The binder covers a mostly helical surface on a bacterial B12-binding domain-containing protein, where a nonpolar patch is bordered by charged side chains.

Target: MAGKGMGIKVLVSMIGLDSHTTGAKVVSSLLRDAGFEVVYLGINQTPAMIVNAAIDEDVDVIGISCHASNFSLIEELLDLVKKRGLTDVPVVCGGNIPPKQIADLAANGVAKVFPPGTSGDAIIEYLAANARRAKAADGEQPARDQPGRVR

Starting 65-residue minibinder: PPRYPRNEREEDRFLERAFAWLRRNRERLRAGSAEARREYAREFGVEDGEFARYVLDIYVSYIRP

The predicted pose of the binder on its target:
Amino acid sequence: MAGKGMGIKVLVSMIGLDSHTTGAKVVSSLLRDAGFEVVYLGINQTPAMIVNAAIDEDVDVIGISCHASNFSLIEELLDLVKKRGLTDVPVVCGGNIPPKQIADLAANGVAKVFPPGTSGDAIIEYLAANARRAKAADGEQPARDQPGRVR
Amino acid sequence: PPRYPRNEREEDRFLERAFAWLRRNRERLRAGSAEARREYAREFGVEDGEFARYVLDIYVSYIRP
Repeated sequence: MAGKGMGIKVLVSMIGLDSHTTGAKVVSSLLRDAGFEVVYLGINQTPAMIVNAAIDEDVDVIGISCHASNFSLIEELLDLVKKRGLTDVPVVCGGNIPPKQIADLAANGVAKVFPPGTSGDAIIEYLAANARRAKAADGEQPARDQPGRVR
Repeated sequence: PPRYPRNEREEDRFLERAFAWLRRNRERLRAGSAEARREYAREFGVEDGEFARYVLDIYVSYIRP
């Protein structure tokens, strides 16, 4: 997995008042070891704060560590991602997410939900293949320089 | 309940040391080496107690095949 994330910037954050940080810090370390650049926001992050950071840092993925009952905040995040013109930046979620919420998150536009027990290698492989920058390498036009992005 | 560092600065200092060790020993830990786990406990467990073991358990959960 070493070097697999080179050139890809990943935002990692909890959302709302979730204070469970150790898993996100471990995942961030594994991503850094694989060559990803990680922008770690941490706790006490609103959807607006996350989107603003994603724009300011020009990230290729928005990764949310989510622990139960944060679905409405993730919906708000997805709406802001759309309104701010970041539709080429996938939003992914991980954490202790009830199986019923996995389907709901996917239906609302979360690109991938990593259920409990997902390996670090599987996360790394998915992000390397599906980050905004990876899709640009596959010949899709990146929205990064496209008209319509709002700051 | 696991004993935690007193503040974020102490936590980050510990994690920097721990992640460097875990990275160096990743394949031994993936293979289930009891010796690697005992070495980790000697290096980190005396100083930071249950938080050190919590970090190891989470790390191992992500690197298992």

The binder's third helix lies against target T22, V26 and L30, while its first helix reaches target K25, D33 and D121. All structures, and all verdicts on whether a change strengthens, weakens or maintains binding, come from computation rather than experiment. Each round changes binder residues in the parent, the best design so far.

Q: F51, in the third helix, only grazes target T22. How does F51→Y fare?

A: It scores above the parent and is carried forward. Y51 rests against target T22 and hydrogen-bonds to it, while binder E11 gains contacts with target T21 and K25. The added hydroxyl probably suits a threonine, which offers a polar partner as well as a methyl group.

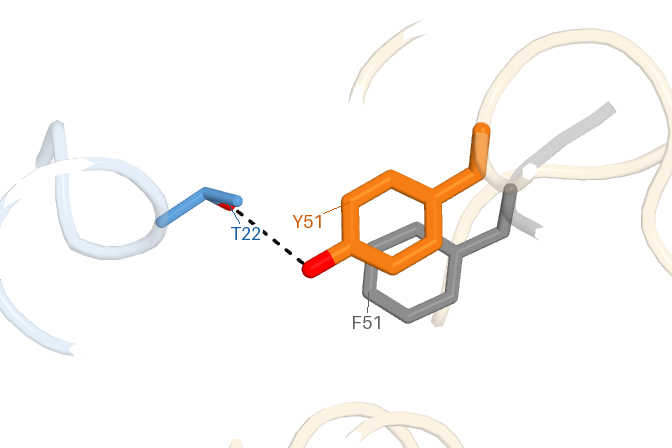
F51→Y beside target T22, with the old side chain gray, the new one orange and the target's residues blue. Each close-up shows one of several predicted models, with close polar atoms joined by dashes; the text counts only contacts that most of the models share.

Q: In the first helix, E8 forms a salt bridge with target K25, and R23 touches and pairs with target D33. In the third, V55 brushes target T22. What follows from E8→R, R23→M and V55→K?

A: The variant scores far below the parent, and the prediction cannot place it reliably on the target. Removing the charge partners of both target K25 and D33 is a plausible cause, though no single change can be blamed.

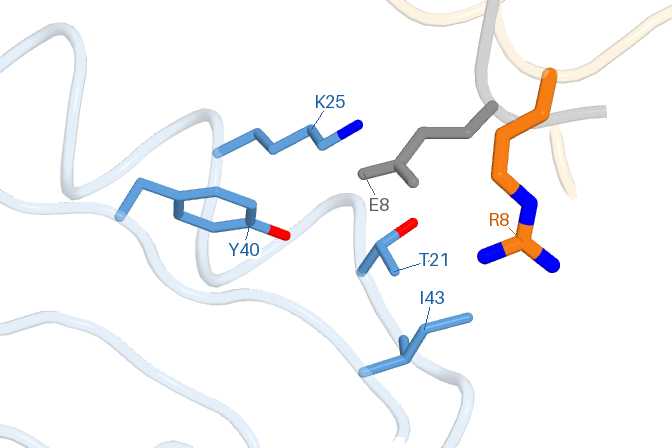
E8→R, with the variant laid onto the parent's pose, near target T21, K25, Y40 and I43.

Q: What happens with R23→A alone, at the arginine that pairs with target D33?

A: This scores below the parent. A23 hardly reaches target D33, and the salt bridge is gone. The aspartate seems to favor a long, positively charged partner.

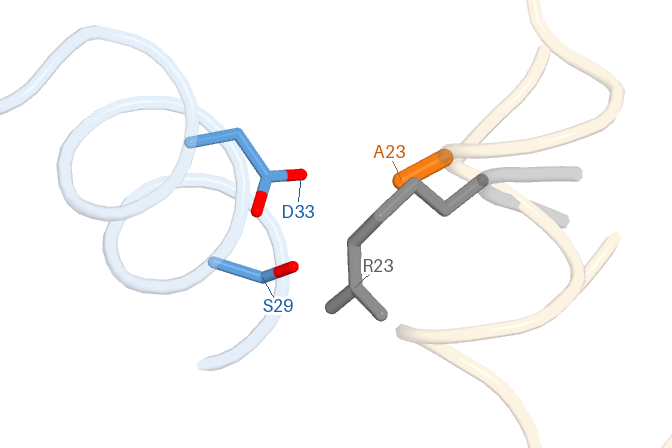
R23→A with target S29 and D33.

Q: Loop residue E50 has no lasting target contact, and I58, in the third helix, sits against target T22 and V26. How do E50→G and I58→K perform together?

A: The pair scores above the parent, and both are kept. G50 also makes no lasting contact. K58 lies against target G23 and V26, and binder I63 now meets target L30. Lysine's hydrocarbon stem can probably stand in for a nonpolar side chain here, but either change could account for the gain.

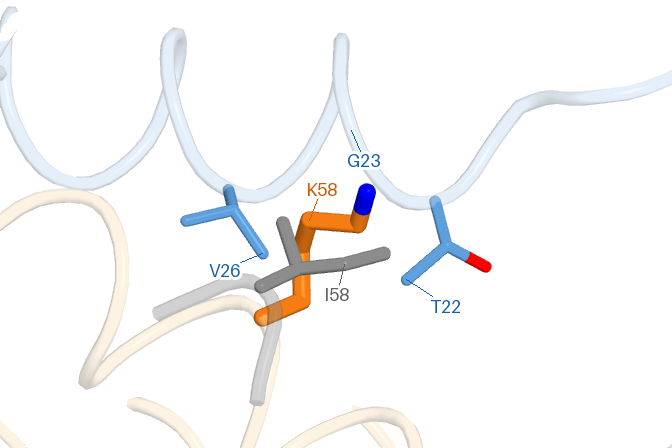
I58→K with target T22, G23 and V26.

Q: E8 pairs with target K25, and I63, in the third helix, touches target L30. What is the effect of E8→Q with I63→Y?

A: The result falls far below the parent. Q8 makes a hydrogen bond to target K25 in place of the salt bridge, and Y63 still touches target L30. Binder R26 loses its bridge to target D121, and binder Y59 leaves target V26. The missing charge, a bulky ring shifting the fit, or both may be responsible.

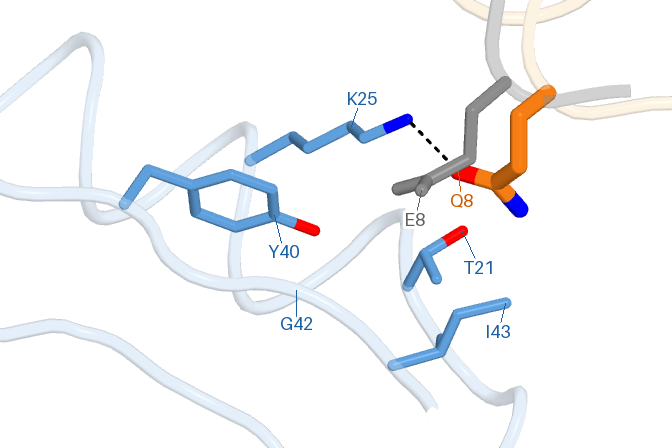
E8→Q with target T21, K25, Y40, G42 and I43.

Q: E11, in the first helix, hydrogen-bonds to target T21 and T22 and lies against target K25, forming a salt bridge. What does E11→R do?

A: It scores far below the parent. R11 keeps only the hydrogen bond to target T21. A positive charge beside the target's lysine likely turns attraction into repulsion.

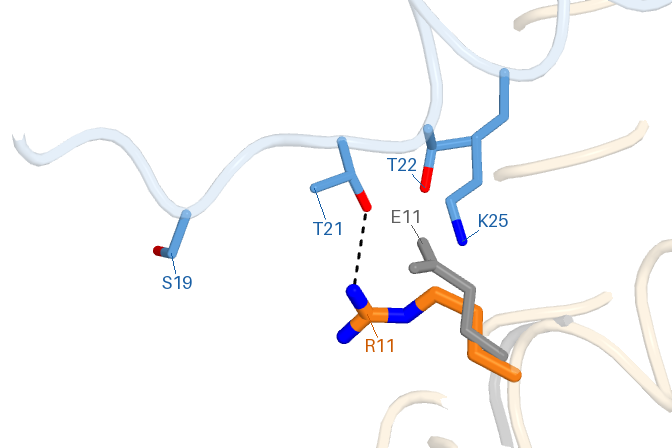
E11→R with target S19, T21, T22 and K25.

Q: And E11→A, at the same contact with target T21, T22 and K25?

A: Alanine also scores below the parent, though less severely. A11 just brushes target K25, and binder I63 loses touch with target L30. The two substitutions suggest that losing the acid is costly and reversing its charge costs more.

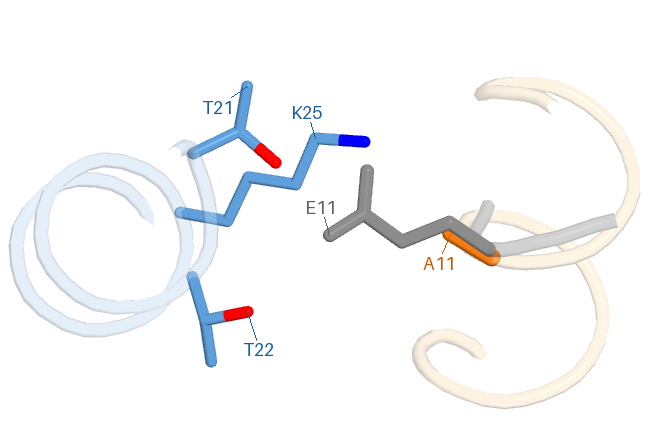
E11→A with target T21, T22 and K25.

Q: Along the first helix, E11, R23 and R26 form salt bridges with target K25, D33 and D121, respectively. Where do E11→R, R23→N and R26→Y leave the design?

A: Far below the parent, with no dependable binding position in the model. E11→R was already damaging alone, and the other changes remove further charge pairings, which probably adds to the harm.

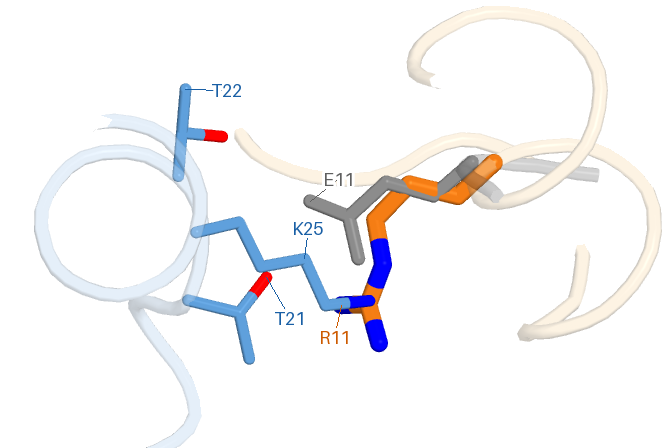
E11→R, with the variant laid onto the parent's pose, near target T21, T22 and K25.

Q: L15, in the first helix, lies along target K25; R23 pairs with target D33; and Y54, in the third helix, covers target T22. What comes of L15→Q, R23→S and Y54→L?

A: This combination scores far below the parent. Q15 stays against target K25 and hydrogen-bonds to it, S23 hydrogen-bonds to target D33, and L54 scarcely meets target T22, which binder K58 now touches. Binder E8 loses its bridge to target K25, and binder E11 loses some contact with target T22 and K25. The new hydrogen bonds apparently cannot repay the lost charge pairs and ring contact.

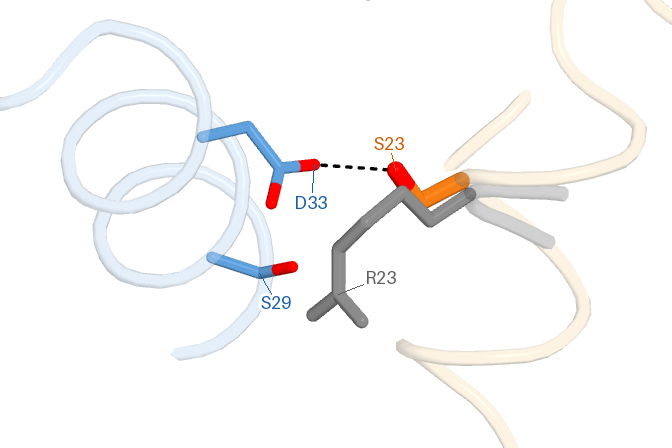
R23→S with target S29 and D33.

Q: How does R23→N do by itself, in place of the arginine bridging to target D33?

A: It lands far below the parent. N23 touches target D33 and hydrogen-bonds to target S29, while binder R26 switches from target D121 to D33. Binder K58 and Y62 gain contact with target T22 and G23, respectively, but binder E11 and Y51 lose their hydrogen bonds to target T22. As with alanine, the lost charge probably matters, and the wider rearrangement may explain the larger drop.

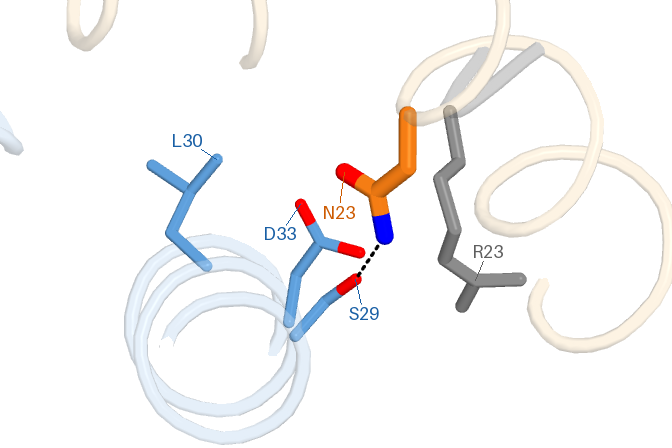
R23→N with target S29, L30 and D33.

Q: E8 and E11 both pair with target K25, and E11 and Y51 hydrogen-bond to target T22. What about E8→W, E11→P and Y51→V?

A: The score is far below the parent's, and how the variant would dock is uncertain. None of the new side chains can supply those polar interactions, and proline may also distort the first helix. Their separate effects are unknown.

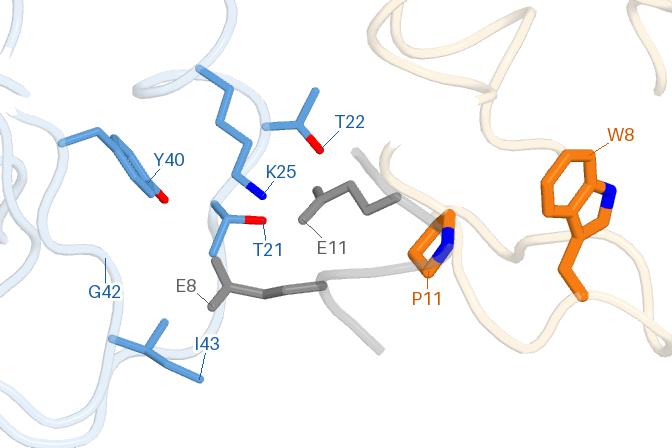
E8→W and E11→P, with the variant laid onto the parent's pose, near target T21, T22, K25, Y40, G42 and I43.

Q: Neither R6, in a loop, nor A20, in the first helix, has lasting target contact, while K58 touches target G23 and V26. How do R6→E, A20→P and K58→I turn out?

A: Together they score above the parent, and all are carried forward. E6 and P20 make no lasting contact, and the restored I58 sits against target T22 and V26. Binder E8 gains contact with target T21 and a hydrogen bond to target Y40, while binder E11 gives up some contact with target T22 and K25. Position 58 has now changed in both directions within improved designs, so the accompanying changes may matter more, in ways the contacts leave unclear.

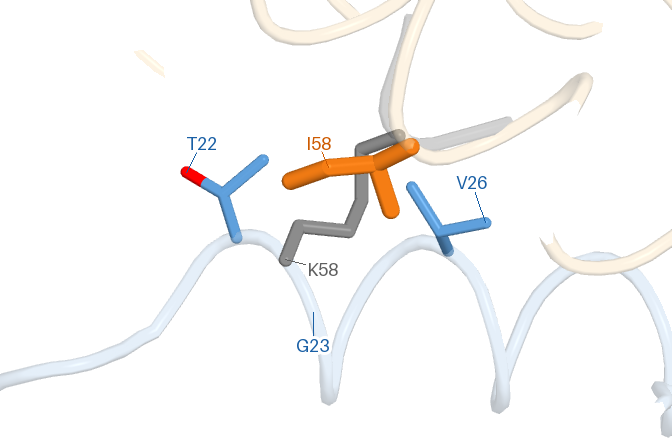
K58→I with target T22, G23 and V26.

Q: V46 lies in a loop and has no persistent target contact. What does V46→A bring?

A: It scores about level with the parent, which stays in place. A46 makes no persistent contact either, so trimming this side chain probably leaves the interface undisturbed.

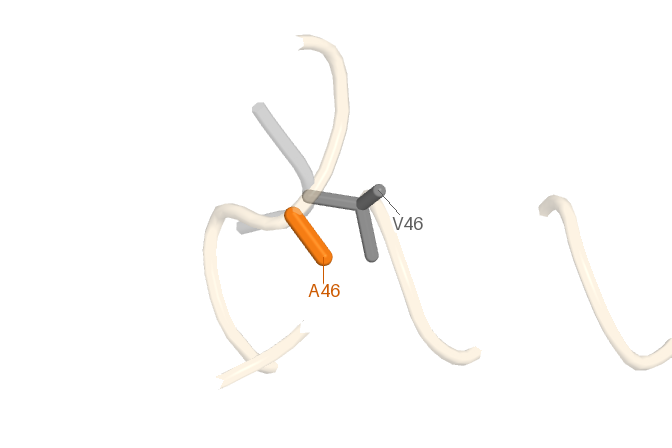
V46→A, with no target residue close enough to be drawn.

Q: E8 now touches target T21 and I43, hydrogen-bonds to target Y40 and pairs with target K25. R23 and R30, also in the first helix, pair with target D33 and D121. What results from E8→V, R23→N and R30→Q?

A: The design scores far below the parent. V8 only skims target K25, N23 again meets target S29 and D33, and Q30 has no lasting contact. Binder E11 loses its bonds to target T21 and K25, and binder Y51 rests less closely on target T22. Weakened charge pairing is a likely cause, though R23→N alone was enough for a large drop earlier.

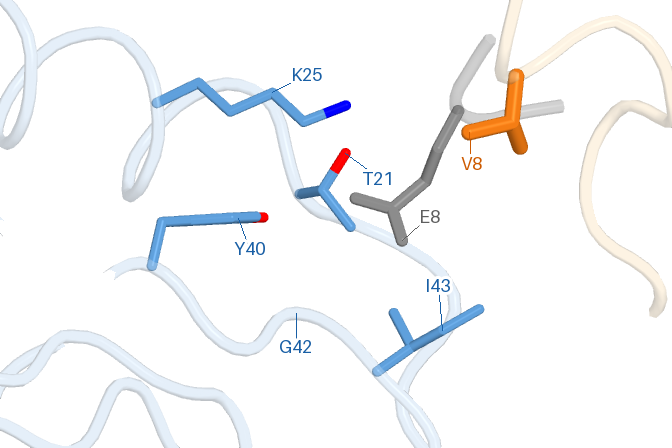
E8→V with target T21, K25, Y40, G42 and I43.

Q: R23 pairs with target D33, and Y51 bonds to target T22. Y62, in the third helix, nestles among target V26, V27, L30, G120 and I123, with a backbone-to-backbone hydrogen bond to target G120. How do R23→Y, Y51→H and Y62→N compare?

A: They score far below the parent, and the model finds no trustworthy arrangement for the complex. Small, polar asparagine would probably fill the nonpolar site poorly, but the other two changes prevent singling it out.

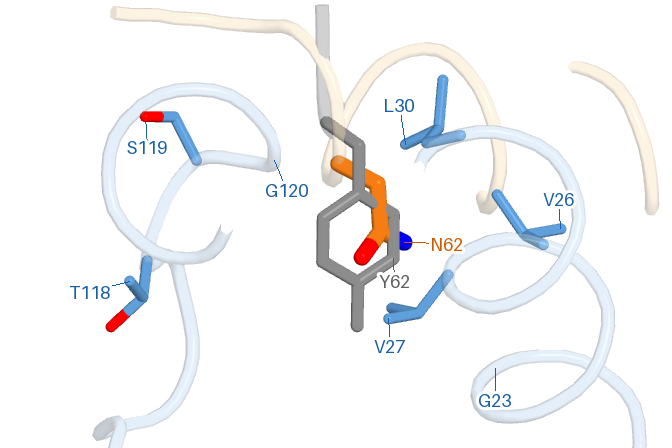
Y62→N, with the variant laid onto the parent's pose, near target G23, V26, V27, L30, T118, S119 and G120.

Q: F19, in the first helix, spans target K25, V26 and S29. What does F19→L yield?

A: Leucine scores below the parent. L19 retains contact only with target S29. Although still nonpolar, it seems to lack the ring's reach across the target helix.

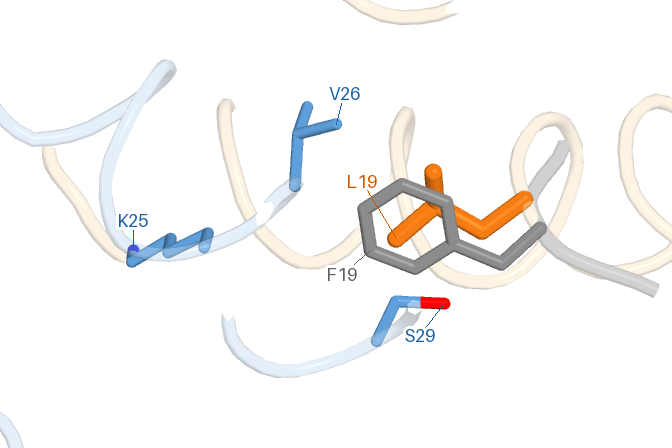
F19→L with target K25, V26 and S29.

The best design overall comes from round 12 and carries R6→E, A20→P, E50→G and F51→Y. It scores far above the start, with a confidently predicted interface.

Final binder: PPRYPENEREEDRFLERAFPWLRRNRERLRAGSAEARREYAREFGVEDGGYARYVLDIYVSYIRP

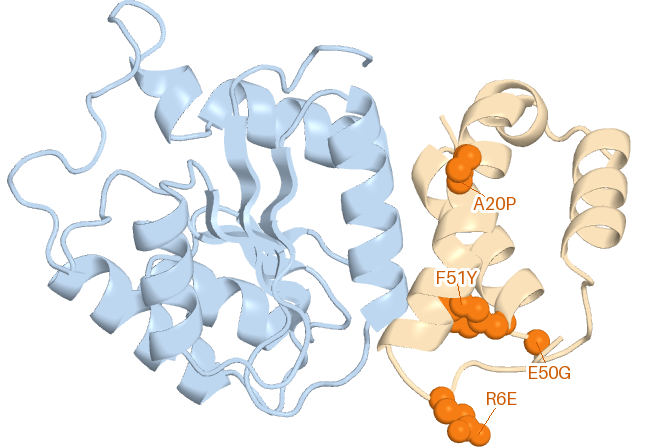
The whole final complex, with the target pale blue, the binder pale orange and side chains that differ from the start as orange spheres.

The predictions favor a binder that covers this target's nonpolar patch and complements the charges around it. Target K25 takes acids at binder positions 8, 11 and 12, with L15 alongside. Target D33 favors arginine at binder position 23, and target D121 pairs with binder R26 and R30. Between these charges, the models favor phenylalanine at binder position 19 and tyrosine at 51, whose hydroxyl can bond to target T22. Binder Y54, I58, Y59 and Y62 cover the stretch from target T22 to L30, with Y62 also reaching target G120 and I123.

Single changes support the choices at binder positions 11, 19, 23 and 51; the others rest on modelled contacts or combined changes. Binder position 58 appears to accept isoleucine or lysine, and 46 tolerates alanine. The predictions argue against placing a positive charge beside target K25, trading salt bridges for neutral contacts, and shrinking the rings that cover the patch.